# Side chains at an esterase interface

A methionine on a helix of the target, an esterase from Pseudomonadota, lay among several side chains of an 89-residue minibinder. Its flexible, nonpolar side chain belonged to a site that also offered isoleucines, threonines and a scattering of charges. All structures and binding effects described here came from computational prediction, not laboratory experiments.

Target sequence: MAPLDSMDAYIAYAEKQAAFVSQVSLYTYIKTRAGTQWPKLFEDETYLKSMKMARWHIFGAAVADLSIYLGAMLVKRGAADARTAQDLSRQVIIRILSNYQQDDIPAKDFAEMTDEGLLRCDHADWTELAEGPAAFQPSADALIRWAPIADELKTLDEEIVRNSIHMRWINVRRDIKDNLVADAVIASA

Starting binder sequence: MIDFDDDDEDDKEKKNILKVYKLSKDEIKSIIEIIAKGEEFDDQLEIFFKDYDPKSPKSNKKFGAFLNLHALLPEISPDYVFKLVDFLD

Folding the sequences together gives this model.
Amino acid sequence: MAPLDSMDAYIAYAEKQAAFVSQVSLYTYIKTRAGTQWPKLFEDETYLKSMKMARWHIFGAAVADLSIYLGAMLVKRGAADARTAQDLSRQVIIRILSNYQQDDIPAKDFAEMTDEGLLRCDHADWTELAEGPAAFQPSADALIRWAPIADELKTLDEEIVRNSIHMRWINVRRDIKDNLVADAVIASA
Amino acid sequence: MIDFDDDDEDDKEKKNILKVYKLSKDEIKSIIEIIAKGEEFDDQLEIFFKDYDPKSPKSNKKFGAFLNLHALLPEISPDYVFKLVDFLD
């Protein structure tokens, strides 16, 4: 894996990982619950719209999670104070999500995702978030909330589904911890 | 910090996730073998869940373990997963 040694490198990595984790976590949950009927669901235009809305909301939450985690890691490594962590985390959110402002997501939902992420940056406890798992709760919440699966089933599945996305975030956090060059990220900002 | 490898901390988190399913080592080995065949996810589902009952707590534990072990891909070697299982009580 290439070093994460600039804001541009981290932003490109975070965008790719947020897209991958949001899509794979959502689609494997849907396929597992739909069983042999999942091809019919993926042909249904109304269901496809619900899946697309879910994927975007999970993606937006995942971008915010990864943005917050950058700020937390910069503070943990002594490369940034809290104000710098806030500013850089906000930049990651804004720069990633601006790539999609002209896509087919509703402008209201896009604005809400961005505002929620920026609010998280503004109220973050960077020392707590440096432990890792806490930064990644909102994308798990988004998966549960937005997955187009009956609420009764989602209630039964909650622990399983949270664990599946948490498992994926463990390896993403390891890759960030091993490859982040905090001083170089600061110098590039 | 020299006393702890980052991989060991991550492995502890993975062990904690898998521990909640309380499956035997033999059950976990069966799941690994299905996933390691490299078949498409849908084919693995059909093989693993032929008798699946979504209302059964036992079936739900197997479903949860399958989904969470599948989330380890591509890092689901038998040697690696057996190390995770060997540390469970």

That methionine was the target's M167. The binder's first helix lay along it and the target's N163 and I170, the third helix met the target around K31 and T32, and the fourth bridged the two patches. Each variant carried one substitution in the binder and was compared with the baseline, the best design up to that point.

## I17V

The binder's I17, in the first helix, packed against the target's N163 and M167. Carrying I17V, the modelled complex appeared less stable than the baseline, which was retained. The variant had no dependable placement on the target. Valine keeps isoleucine's branching but is one carbon shorter, so it may have fallen short of M167.

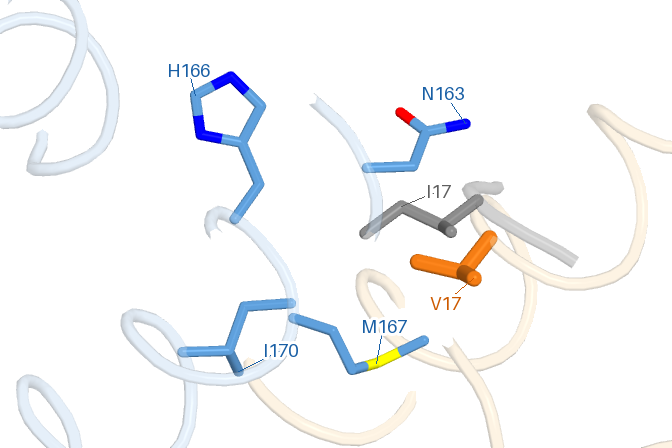
I17V near the target's N163 and M167, with the old side chain in gray, the new one in orange and target residues in blue. In every panel, a dashed line is a polar contact in that particular model; only those that persist from model to model count as bonds in the text.

## G64L

G64, in the binder's fourth helix, only grazed the target's I160. In the presence of G64L, predicted binding was diminished, and the substitution was dropped. No reliable arrangement of the complex emerged. Glycine lets a helix approach another surface closely, and there may have been too little room for leucine.

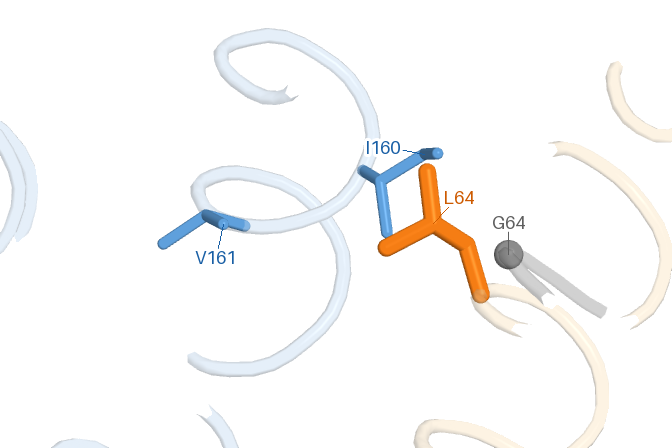
G64L beside the target's I160 and V161.

## F63M

The neighboring binder residue, F63, rested on the target's T32 and I160. The predicted effect of F63M on binding was favorable, and this variant became the baseline.

M63 kept T32 and reached R33 instead of I160, while the binder's L67 lost touch with the target's S164. Methionine is nonpolar like phenylalanine but can bend, which plausibly let it settle along T32 and R33 better than a rigid ring could.

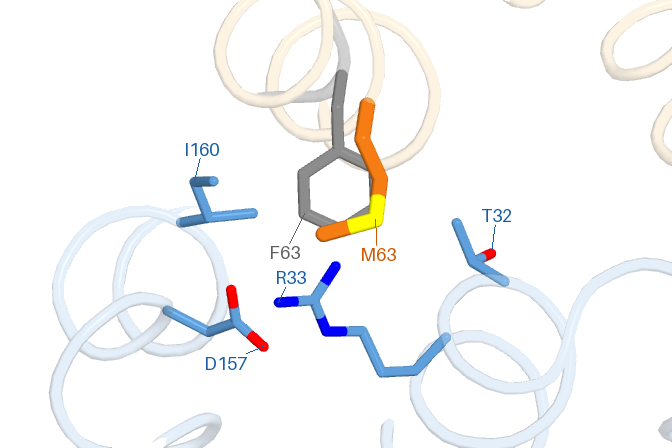
F63M among the target's T32, R33, D157 and I160.

## L18E

L18, in the binder's first helix, lay against the target's M167. With L18E, binding was expected to decrease sharply, so leucine stayed. The prediction could not settle on a bound structure. A carboxylate is costly to remove from water, and a methionine probably offered nothing to repay that cost.

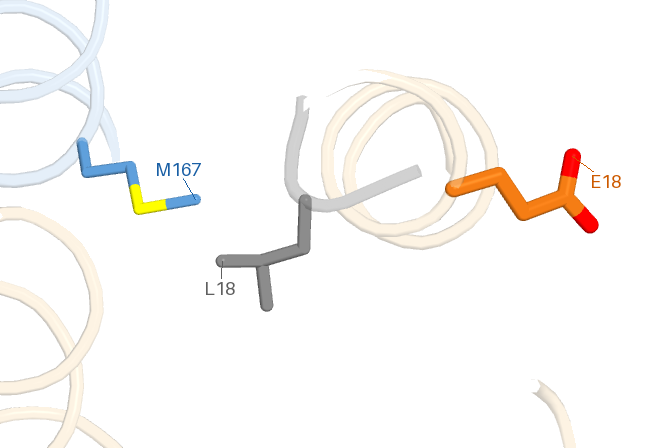
L18E next to the target's M167.

## L45Q

In the binder's third helix, L45 packed on the target's K31 and T32. Applied to the baseline, L45Q was predicted to disfavor binding and was set aside. Its position on the target was uncertain. Although lysine and threonine are polar, both have nonpolar carbons, which leucine likely covered better than an amide could.

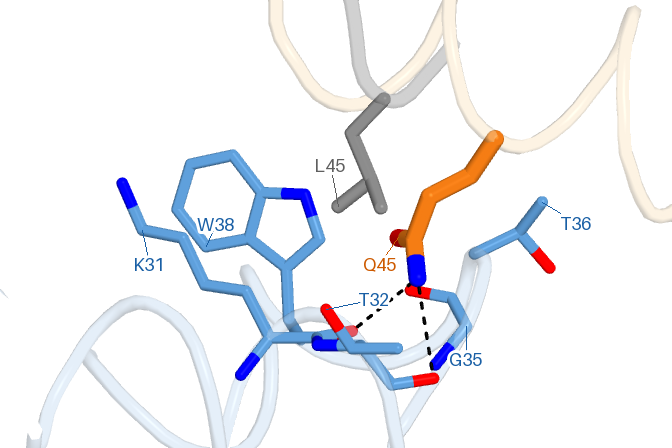
L45Q with the target's K31, T32 and W38.

## A71P

The binder's A71 sat within the fourth helix, against the target's R168. The computed interaction between the target and the A71P variant suffered badly, and alanine remained. No trustworthy complex was obtained. Proline lacks the backbone hydrogen that helical bonding requires, so it may have distorted a helix carrying much of the interface.

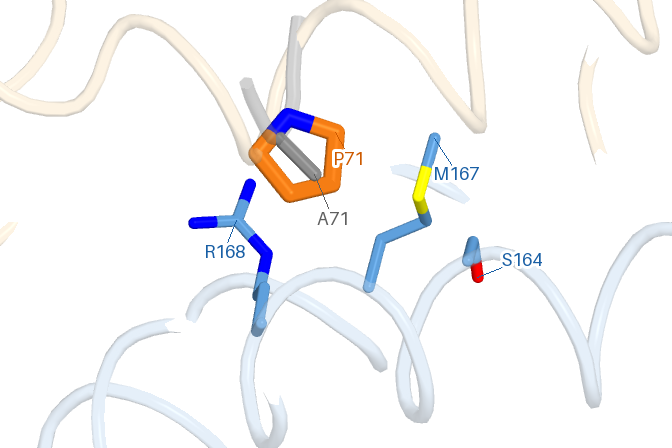
A71P near the target's S164, M167 and R168.

## E13R

E13, in the binder's first helix, touched the target's G132 and I170. Carrying E13R, the modelled complex appeared far less stable than the baseline, which stood. The binder found no well-defined position. Glutamate had shown no salt bridge here, so the contacts did not explain the loss, though arginine's greater length or opposite charge could have contributed.

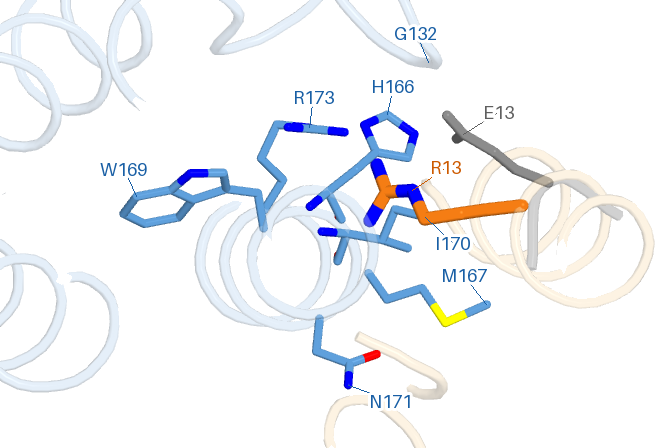
E13R with the target's G132, I170 and R173.

## F66N

F66, in the binder's fourth helix, only brushed the target's T32. In the presence of F66N, predicted binding was greatly diminished, and phenylalanine was kept. The variant could not be placed reliably. So faint a contact hardly accounted for the drop. The ring may instead have supported the binder's own fold, a job poorly suited to a small polar residue.

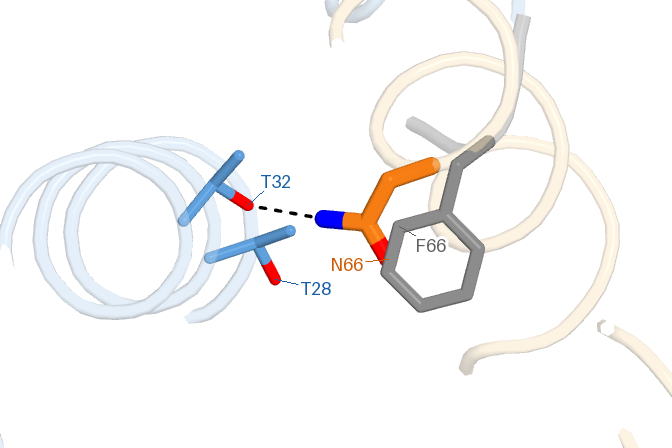
F66N near the target's T28 and T32.

## E75Q

The binder's E75, late in the fourth helix, packed on the target's N171 in the baseline. The predicted effect of E75Q was strongly detrimental, and it was not adopted. The bound geometry was left unresolved.

Glutamine nearly matches glutamate in shape, which pointed to the lost charge. E75 had formed a salt bridge with the target's R174 in the starting design, but the baseline lacked that pairing, so the explanation remained tentative.

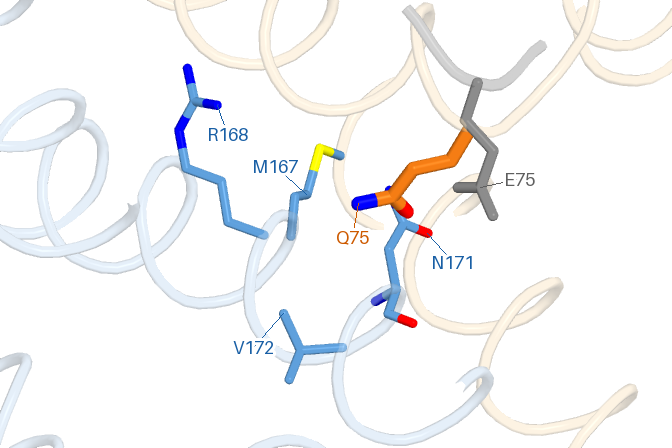
E75Q beside the target's R168 and N171.

## F49R

F49, in the binder's third helix, covered the target's T32 and the loop residue G35. With F49R, binding was expected to fall well below that of the baseline, which was unchanged. No convincing docked structure resulted. Glycine leaves backbone accessible to a flat ring, and a longer side chain with a polar tip probably fitted that surface poorly.

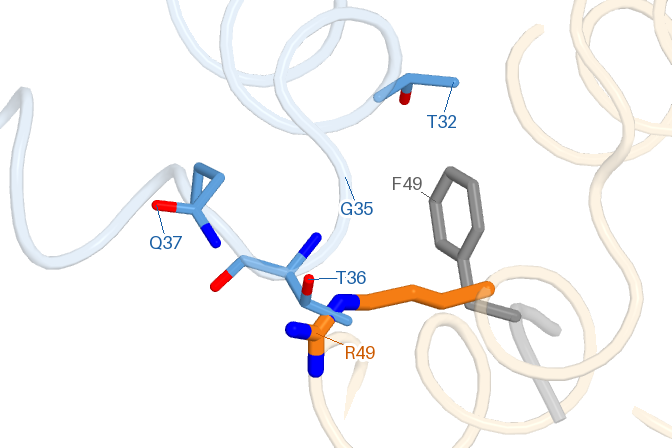
F49R with the target's T32, G35 and T36.

## L72Y

The binder's L72, in the fourth helix, also packed on the target's M167. Applied to the baseline, L72Y was predicted to disfavor binding heavily, so leucine was retained. The prediction gave no firm placement. With several binder residues gathered around M167, a larger, stiffer tyrosine may have crowded the spot.

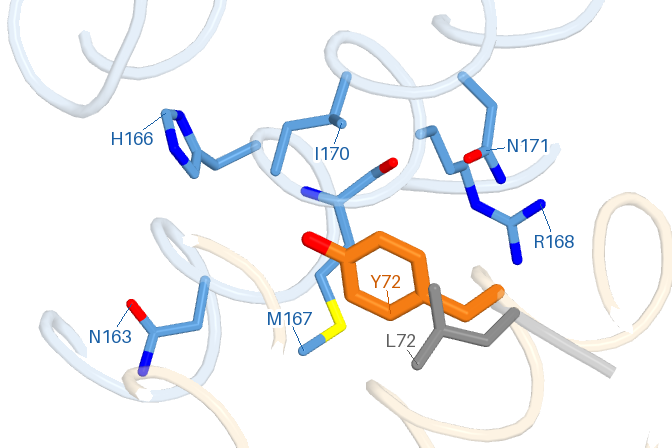
L72Y near the target's M167, I170 and N171.

## N60H

N60, in the binder's fourth helix, made only glancing contact with the target's R33, L156, D157 and I160. The computed interaction between the target and the N60H variant benefited greatly, and N60H joined F63M in the baseline.

H60 packed on L156 and I160 and formed hydrogen bonds to D157 and the backbone of L156. Elsewhere, the binder's M63 gained contact with the target's Y29, while the binder's N68 lost contact with M167. Histidine likely suited this mixed patch because its ring offers both a face for packing and nitrogens for hydrogen bonding.

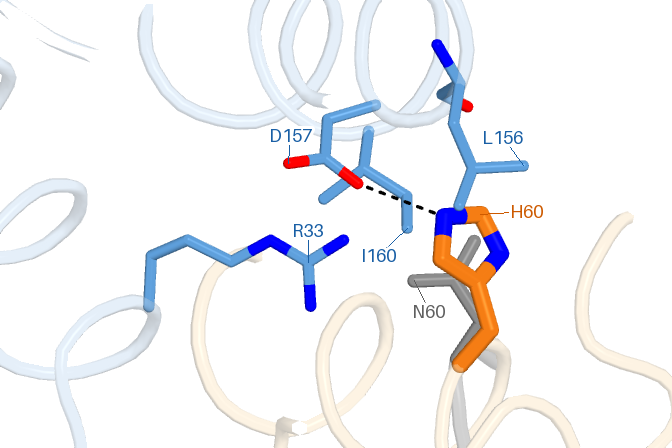
N60H among the target's R33, L156, D157 and I160.

## K14M

The binder's K14, in the first helix, packed on the target's M167 and I170 and hydrogen-bonded to N171, although it lay near the like-charged R174. Carrying K14M, the modelled complex appeared much less stable than the baseline, and lysine stayed. No clear binding arrangement was found. Methionine can mimic lysine's carbon chain but not its amino group, suggesting that the bond to N171 mattered more than relief from repulsion.

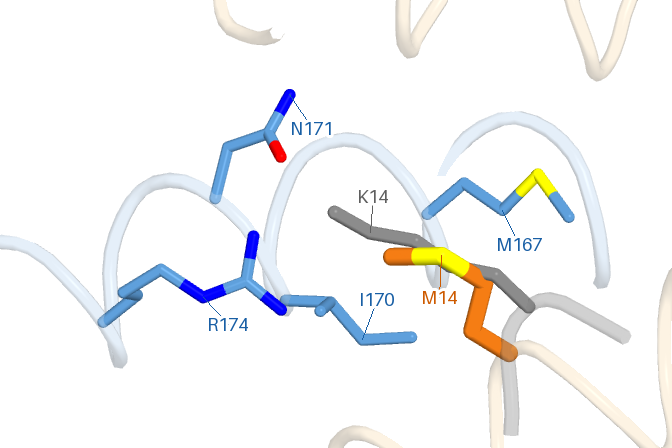
K14M with the target's M167, I170, N171 and R174.

## F49Y

In this baseline, the binder's F49 lay on the target's T32, G35 and T36. In the presence of F49Y, predicted binding was severely diminished, and the substitution was discarded. The variant's placement was unreliable. Tyrosine adds only a hydroxyl, but like arginine it lengthens the side chain and makes its tip polar. Together, these variants suggested a snug spot with little tolerance for either feature.

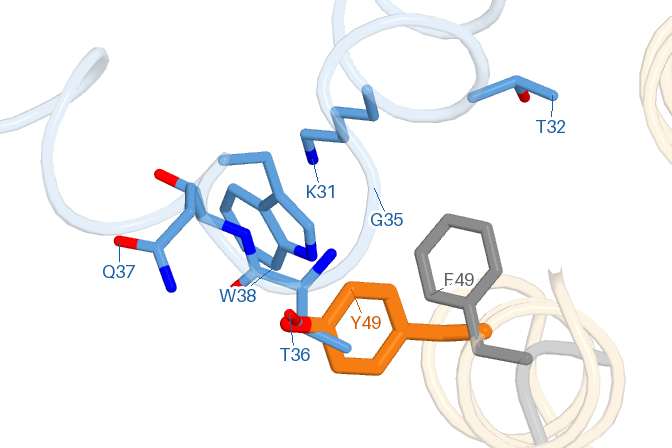
F49Y against the target's T32, G35 and T36.

## E13R

E13R was also tested with H60 present, the binder's E13 still touching the target's G132 and I170. Its predicted effect was strongly detrimental, so glutamate remained. Once more, no stable placement was identified. The repeat suggested a mismatch of size or charge that the gain at position 60 could not offset.

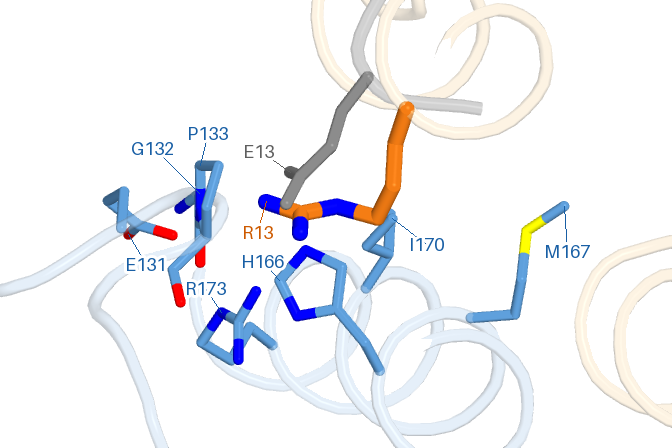
E13R near the target's G132, P133 and I170.

## I76N

I76, in the loop after the binder's fourth helix, had no consistent contact with the target. With I76N, binding was expected to increase relative to the baseline, and the substitution was kept.

N76 merely skimmed the target's N171. Meanwhile, the binder's F49 lost contact with T36, and its P54 lost both packing on G35 and a backbone hydrogen bond to R33. These changes did not explain the gain, though asparagine may have suited the loop or its watery surroundings better.

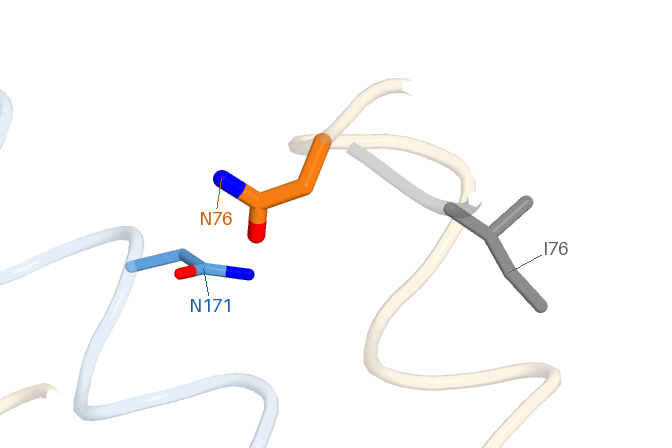
I76N beside the target's N171.

## The resulting design

The best design overall carried N60H+F63M+I76N and was predicted to bind far better than the starting binder, with a well-defined modelled interface.

Final binder sequence: MIDFDDDDEDDKEKKNILKVYKLSKDEIKSIIEIIAKGEEFDDQLEIFFKDYDPKSPKSHKKMGAFLNLHALLPENSPDYVFKLVDFLD

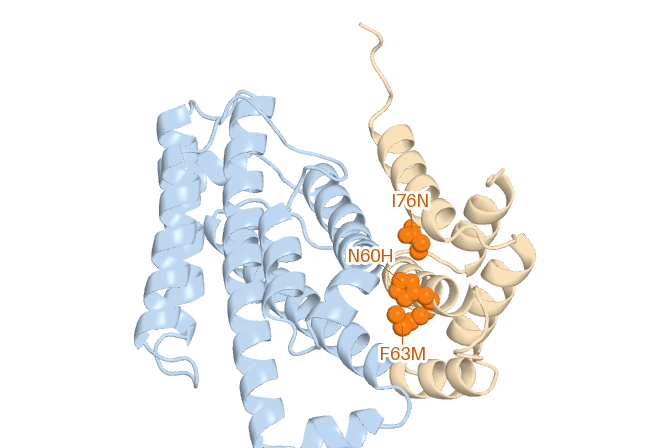
The whole final complex, with the target in pale blue, the binder in pale orange and the side chains that differ from the start as orange spheres.

## What this target wants from a binder

The predictions favored nonpolar side chains of closely matched size around the target's M167, supplied by the binder's I17, L18 and L72. Alongside them, the binder's K14 combined packing with a hydrogen bond to the target's N171. Around the target's T32, they favored leucine at binder position 45, phenylalanine at 49 and flexible methionine at 63. The largest predicted gain came from histidine at 60, which both packed and hydrogen-bonded at the target's L156, D157 and I160.

The final model also had salt bridges from the binder's D10 to the target's R174 and K177, and from the binder's D42 to the target's K31, although neither binder position was varied. For less certain reasons, the predictions preferred glutamate at binder positions 13 and 75, phenylalanine at 66 and asparagine at 76.

They disfavored a shorter side chain at 17, added bulk at 64 or 72, polar or charged replacements at 18, 45 or 49, loss of the amino group at 14, and proline within the helix at 71.